The binder covers a mostly helical surface of a DUF2267 domain-containing protein from Actinomycetes, where nonpolar side chains lie among charged ones and short stretches of loop. All structures and outcomes here are computed rather than measured, so each statement about binding is a prediction from a modelled interface.

Target sequence: MKHDAFIGQVQDRAHLDSRGAAQAFTRATLETIAERINPDLADDLAAQLPQEIGENVRRVTEQWVPTQRFGQDEFVRRVAERAHADEPKAAFAARVVFELLDEATTGNVMGKVREGMPEDLRAFSLAGSSGNA

Starting minibinder, 72 residues: SSEREARRYFRHFLGVFDVEDDRAELRRMYAEFLRRVAAGEDPVNVFYYFMYLLWKLNGSYLVRRAARRRAQ

Modelled complex:
């Protein structure tokens, strides 16, 4: 999936009113994922994404910061803070980004990403936007 | 059109949950959704709020559903 298609899908599925908002939530979600998971796994994830989207992950892994442990509430708070949005909007947009990451990746990389997550965050990442239009 | 859009968002939302097990709660939430939209709130923001609230109150259902799907 190409960069423009990925961002367009984020905008559409999350009901965002601008491309800029879709880019901000995509960046915020990927940076927060990169803080939560093993850096080698984060680099594997980034390698399967469009270059500009993958840079959101690589920017964090290049910091050499130890993997941070946090659950769903902290995940949503960080996404909201990074995107300058309230938590209800950030939570739904983040679920859309996870859904698109599942579609954009192969080799069970997202399954490995979720294995390191606590149960609440894992379930959050699987909730999706639901396909019933 | 705001009410029609709100109903579309709520229907999308309902696809996440087993209606039979949650019917009374869903009726209460739908009534409140419609009330807030009728009071002039932006349907999309009301939708985000109710998706977040439902997750906070019923997150264990989604965890159990995900666990059952893995066991299949």
């Amino acid at each position: 999936m190409k960069h423009d298609a990925f961002i367009g899908q984020v905008q559409d599925r999350a009901h965002l009113d601008s491309r800029g908002a879709a880019q901000a939530f995509t960046r915020a979600t990927l940076e927060t994922i990169a803080e939560r998971i093993n850096p080698d796994l984060a680099d594997d994830l980034a390698a399967q994404l469009p270059q500009e989207i993958g840079e959101n992950v690589r920017r964090v892994t290049e910091q050499w910061v130890p993997t941070q442990r946090f659950g769903q509430d902290e995940f949503v708070r960080r996404v909201a803070e990074r995107a300058h949005a309230d938590e209800p909007k950030a939570a739904f947009a983040a679920r859309v980004v996870f859904e698109l990451l599942d579609e954009a990746t192969t080799g069970n990389v997202m399954g490995k990403v979720r294995e390191g997550m606590p149960e609440d965050l894992r379930a959050f990442s699987l909730a999706g936007s639901s396909g019933n239009a | 059109s705001s009410e029609r859009e709100a109903r579309r968002y709520f229907r999308h939302f309902l696809g996440v949950f087993d209606v039979e097990d949650d019917r009374a709660e869903l009726r209460r939430m739908y009534a409140e959704f419609l009330r807030r939209v009728a009071a002039g709130e932006d349907p999309v923001n009301v939708f985000y709020y109710f998706m977040y609230l439902l997750w906070k109150l019923n997150g264990s259902y989604l965890v159990r559903r995900a666990a059952r799907r893995r066991a299949q």

Each design makes a substitution in the reference, meaning the best binder so far, which is initially the starting sequence.

The first design is p.Met51Ala, in the binder's third helix, where methionine rests against target Phe92. Predicted affinity is about the same, and the reference stays. The binder shifts, Ala51 only grazes target Arg95, and binder Val63 loses touch with target Ala123. The methionine seems dispensable, perhaps because binder Phe47 and Tyr48 also cover Phe92.

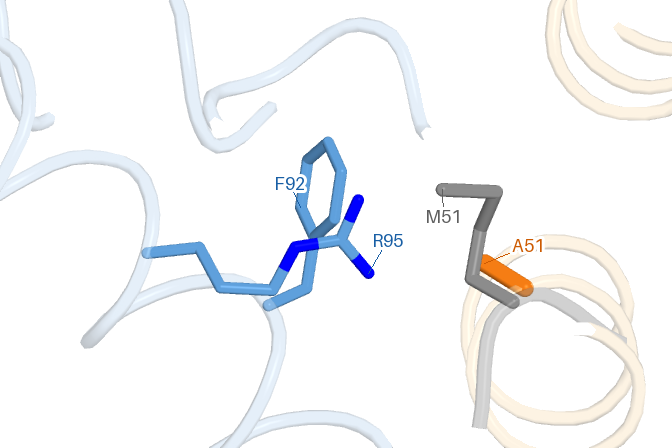
The p.Met51Ala site, with the old side chain in gray, the new one in orange, and target Phe92 and Arg95 in blue. Throughout, dashed lines are the polar contacts of just the one model drawn; the text counts only contacts that most of the models share.

On the same helix, p.Lys56Arg replaces a lysine that forms a salt bridge with target Asp73. Computed binding holds level, so lysine is retained. Arginine makes the same bridge from a shifted pose, suggesting that either positive side chain can serve.

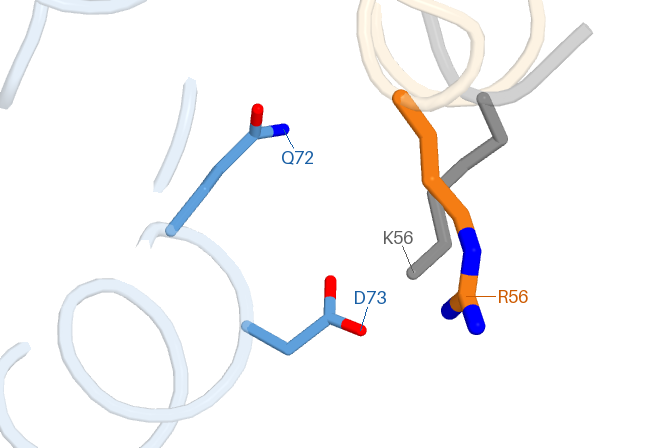
The p.Lys56Arg substitution beside target Gln72 and Asp73.

With p.Tyr52Arg, the residue exchanged is a tyrosine that hydrogen bonds to target Glu87 and lies against Glu87, Pro88 and Ala91. This design is far less likely to bind, by the model, and is set aside. It has no reliable pose to inspect. Arginine could in principle pair with the glutamate, but probably cannot reproduce the ring's fit.

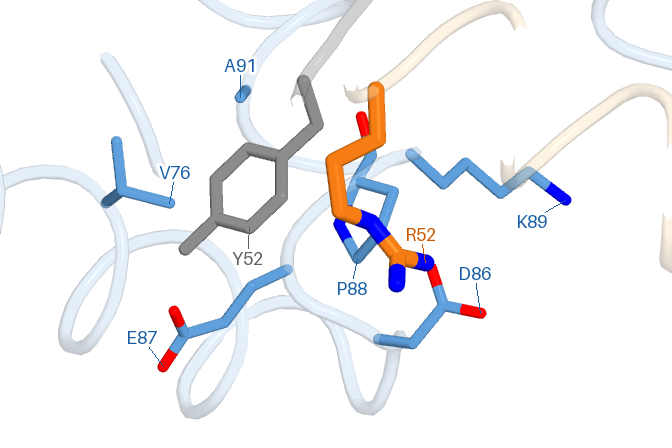
The p.Tyr52Arg site, with target residues including Glu87, Pro88 and Ala91.

Next, p.Tyr52Lys puts an amine on a flexible chain in place of that same ring by target Glu87. Predicted affinity is far lower than the reference's, and no dependable placement emerges. An opposite charge apparently does not make up for the tyrosine's packing and hydrogen bond.

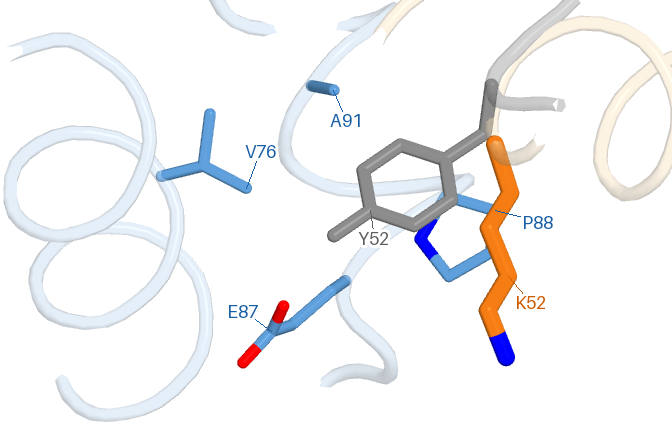
The p.Tyr52Lys substitution among target Val76, Glu87, Pro88 and Ala91.

One turn along, p.Trp55Val replaces a tryptophan that hydrogen bonds to target Gln72 and contacts Gln72, Ala123 and Phe124. Computed binding goes down sharply, so the reference stands. The binder cannot be placed with confidence. Valine may be too short to reach those partners, and its branched shape is also less favorable in a helix.

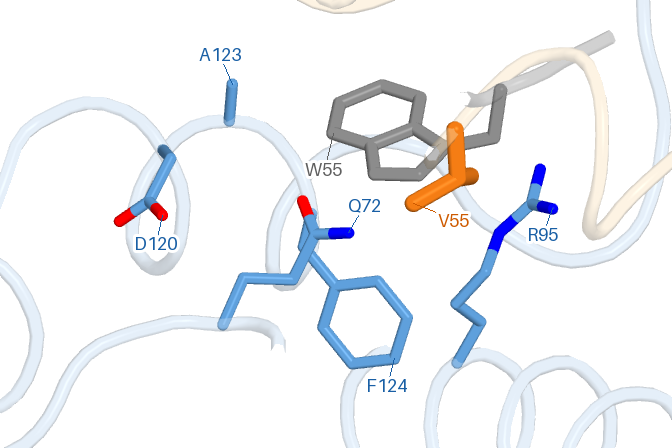
The p.Trp55Val site with target Gln72, Arg95, Asp120, Ala123 and Phe124.

The substitution p.Tyr48Phe removes a single hydroxyl. In the reference, this third-helix tyrosine hydrogen bonds to the target backbone at Ala14 and His15 while leaning on Pro88, Lys89 and Phe92. The design is predicted to bind far worse and is dropped. No trustworthy pose is available, but since the ring remains, the missing hydrogen bonds are the likely cause.

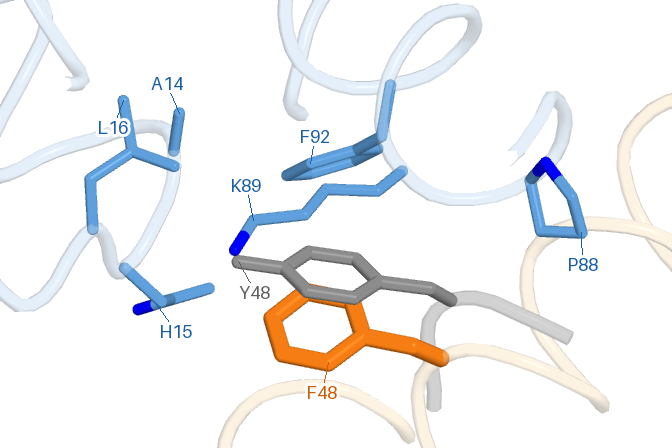
The p.Tyr48Phe substitution near target Ala14, His15, Pro88, Lys89 and Phe92.

Back at position 55, p.Trp55Arg introduces a positive charge where tryptophan meets target Gln72, Ala123 and Phe124. By the model, binding is much less likely, and arginine is not kept. The pose is uncertain, though a charge plausibly sits poorly in this partly nonpolar spot near target Arg95.

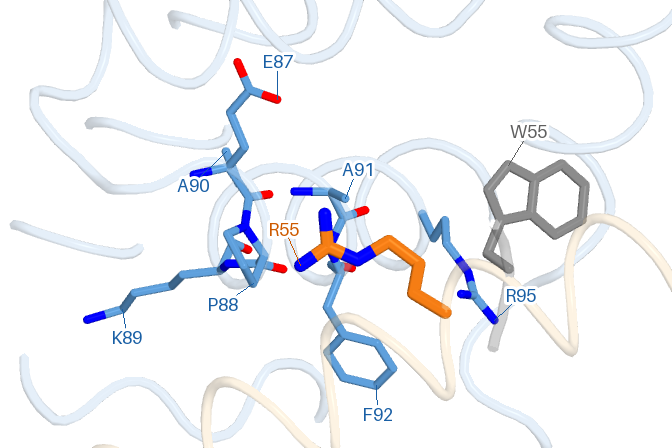
The p.Trp55Arg site, with target residues including Ala91, Phe92 and Arg95.

In p.Tyr52Ile, a purely nonpolar side chain replaces the tyrosine touching target Glu87, Pro88 and Ala91. Computed binding falls steeply, leaving the reference in place. No convincing pose results. Taken with arginine and lysine, this suggests that neither charge nor hydrophobicity alone can stand in for a flat ring bearing a hydroxyl.

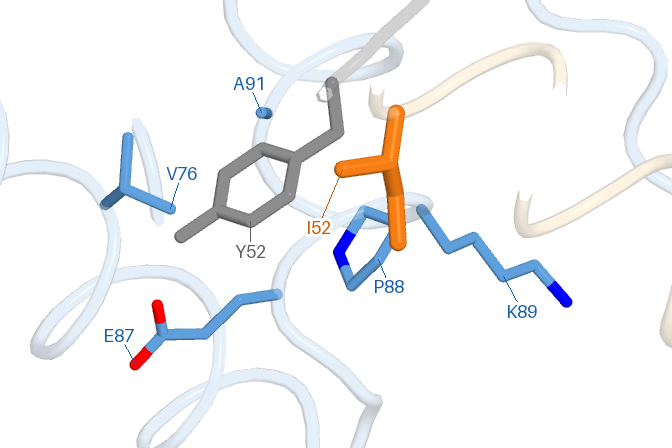
The p.Tyr52Ile substitution with target Val76, Glu87, Pro88, Lys89 and Ala91.

Farther down the third helix, p.Leu62Ile alters a leucine with no persistent target contact. Predicted affinity is essentially unchanged, and leucine stays. Isoleucine finds no stable partner either, which probably explains the indifference, although binder Val63 loses its contact with target Ala123.

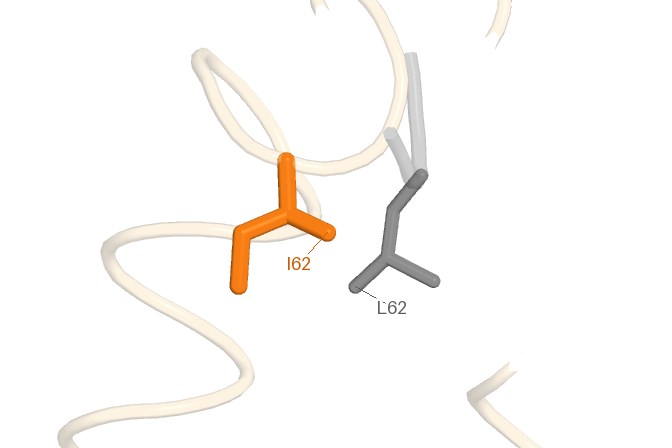
The p.Leu62Ile site, with no target residue close enough to draw.

Near the binder's C-terminus, p.Arg70Thr exchanges an arginine that also lacks a lasting contact with the target. The design is about as likely to bind, by the model, and is not carried forward. Threonine remains unengaged, while the pose moves and binder Val63 leaves target Ala123. Position 70 appears to lie outside the working interface.

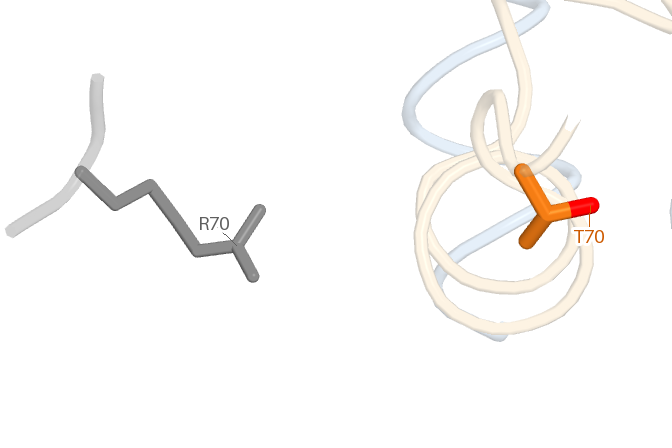
The p.Arg70Thr site, with no target residue within drawing range.

The substitution p.Val63Phe enlarges the valine that sits against target Ala123. Computed binding scarcely moves, so valine remains. The phenylalanine reaches target Leu126 and Ala127 instead, seemingly trading one peripheral nonpolar contact for others of similar worth.

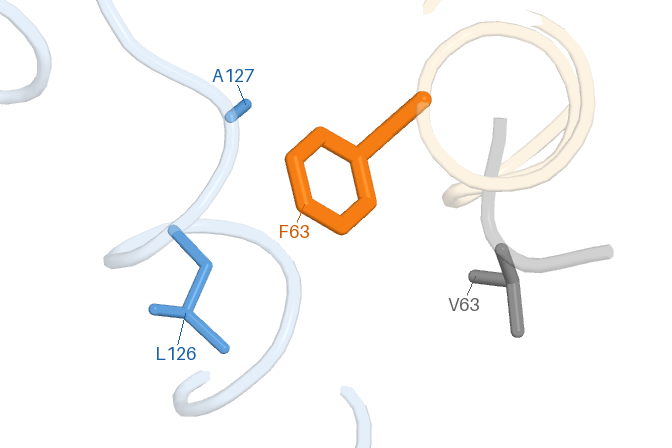
The p.Val63Phe substitution beside target Leu126 and Ala127.

With p.Val63Tyr, the same valine by target Ala123 becomes a ring with a polar tip. It is predicted to bind about equally well, and the reference is unchanged. Tyrosine holds no consistent contact, which suggests that position 63 contributes little in this arrangement.

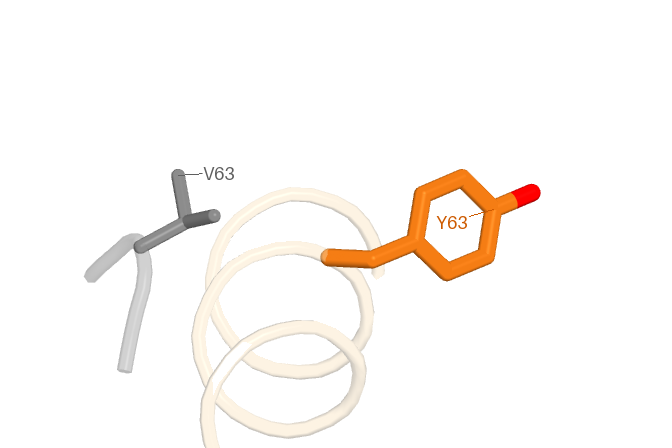
The p.Val63Tyr site, with no target residue near enough to show.

A turn later, p.Ala66Met lengthens an alanine that just brushes target Leu126. Predicted affinity stays level, and alanine is kept. Methionine settles on no target residue, so its extra reach apparently goes unused.

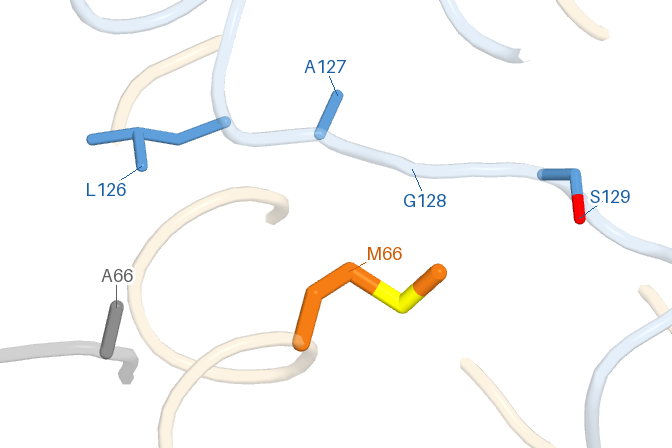
The p.Ala66Met substitution with target Leu126, Ala127, Gly128 and Ser129.

In p.Trp55Phe, a smaller aromatic ring replaces the tryptophan that hydrogen bonds to target Gln72 and touches Ala123 and Phe124. Computed binding goes up greatly, and this design becomes the reference. The binder shifts, and Phe55 nestles against target Ala91, Phe92, Arg95 and Phe124, with a backbone hydrogen bond to Gln72.

Contacts change elsewhere too. On the binder's first helix, Glu5 gains a hydrogen bond to target His15, and Tyr9 gains one to the backbone of target Gly128. Binder Leu62 now meets target Glu119, while binder Tyr52 and Val63 lose target Ala91 and Ala123, respectively. A likely reading is that phenylalanine fits a nonpolar recess better than bulky tryptophan, short valine or charged arginine, letting both helices seat more favorably.

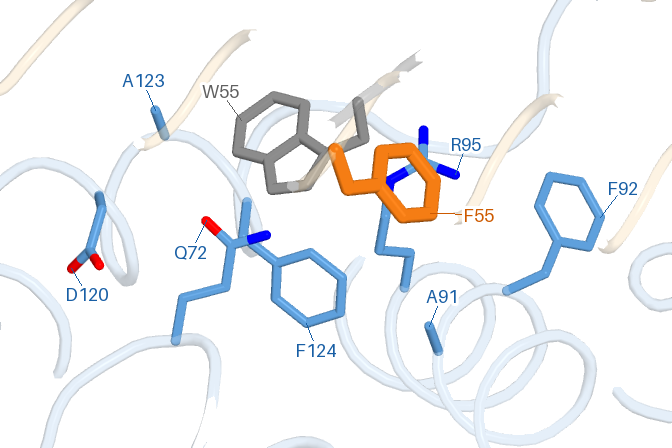
The p.Trp55Phe site, with target residues including Gln72, Ala91, Phe92, Arg95 and Phe124.

On the Phe55 background, p.Tyr48Glu replaces the tyrosine that bonds to the backbone of target Ala14 and His15 and covers Pro88, Lys89 and Phe92. Predicted affinity is much lower, so tyrosine stays. The model offers no reliable pose. Glutamate lacks the ring and, when charged, cannot donate a hydrogen bond; together with the phenylalanine result, this points to a need for the tyrosine hydroxyl.

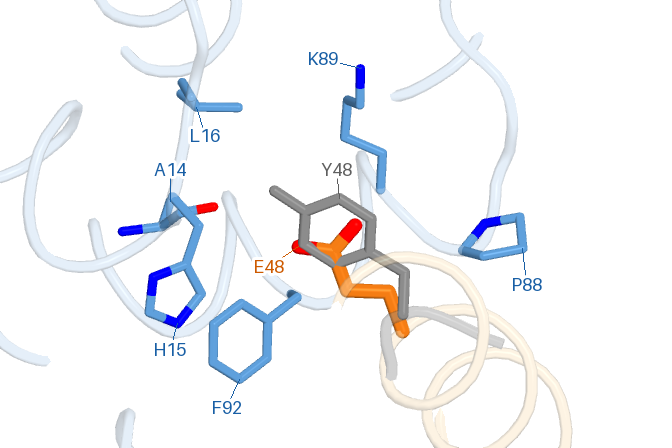
The p.Tyr48Glu substitution near target Ala14, His15, Pro88, Lys89 and Phe92.

Also with Phe55 in place, p.Leu62Lys changes the leucine now lying against target Glu119. The design is predicted to bind better and takes over as the reference. Lys62 rests on target Ala123, binder Phe13 and Phe55 both gain contact with target Ala127, and binder Val63 meets target Asp120. Lysine may suit the acidic neighborhood, but it forms no salt bridge, so the gain could equally come from the added packing. Isoleucine was tried here only alongside Trp55, which limits the comparison.

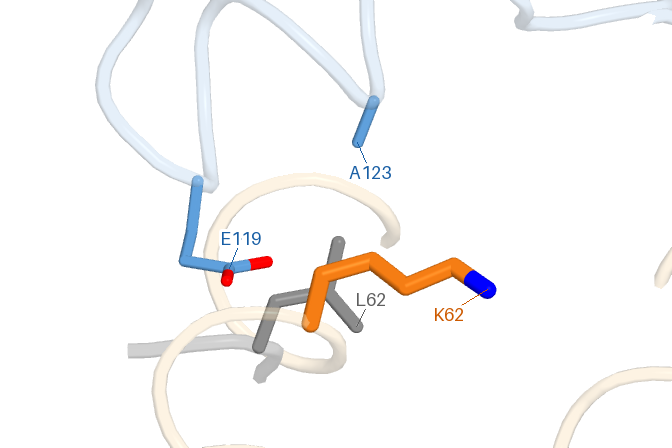
The p.Leu62Lys substitution beside target Glu119 and Ala123.

The best design overall is p.Trp55Phe/p.Leu62Lys, with a confidently modelled interface and far higher predicted affinity than the start.

Its sequence: SSEREARRYFRHFLGVFDVEDDRAELRRMYAEFLRRVAAGEDPVNVFYYFMYLLFKLNGSYKVRRAARRRAQ

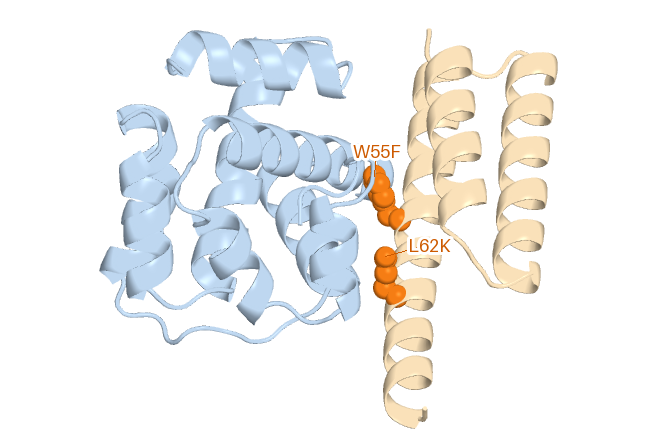
The whole final complex, with the target in pale blue, the binder in pale orange, and the p.Trp55Phe/p.Leu62Lys side chains as orange spheres.

For this target, the predictions favor a helix presenting aromatic residues at binder positions 48, 52 and 55. Position 48 calls for tyrosine, whose hydroxyl appears essential for gripping the target backbone at Ala14 and His15. Position 52 also favors tyrosine, against target Glu87 and Pro88, although no variant separates the roles of ring and hydroxyl. Position 55 does best with phenylalanine, set among target Ala91, Phe92, Arg95 and Phe124.

Around that core, either lysine or arginine at binder position 56 pairs with target Asp73, and lysine is preferred to leucine at 62 when Phe55 is present. Binder positions 51, 63, 66 and 70 tolerate the substitutions tried on the starting sequence, without predicted benefit. The changes to avoid, by the model, are removing the hydroxyl from Tyr48 and replacing any of the three core rings with a charged side chain, or those at 52 and 55 with a branched aliphatic one.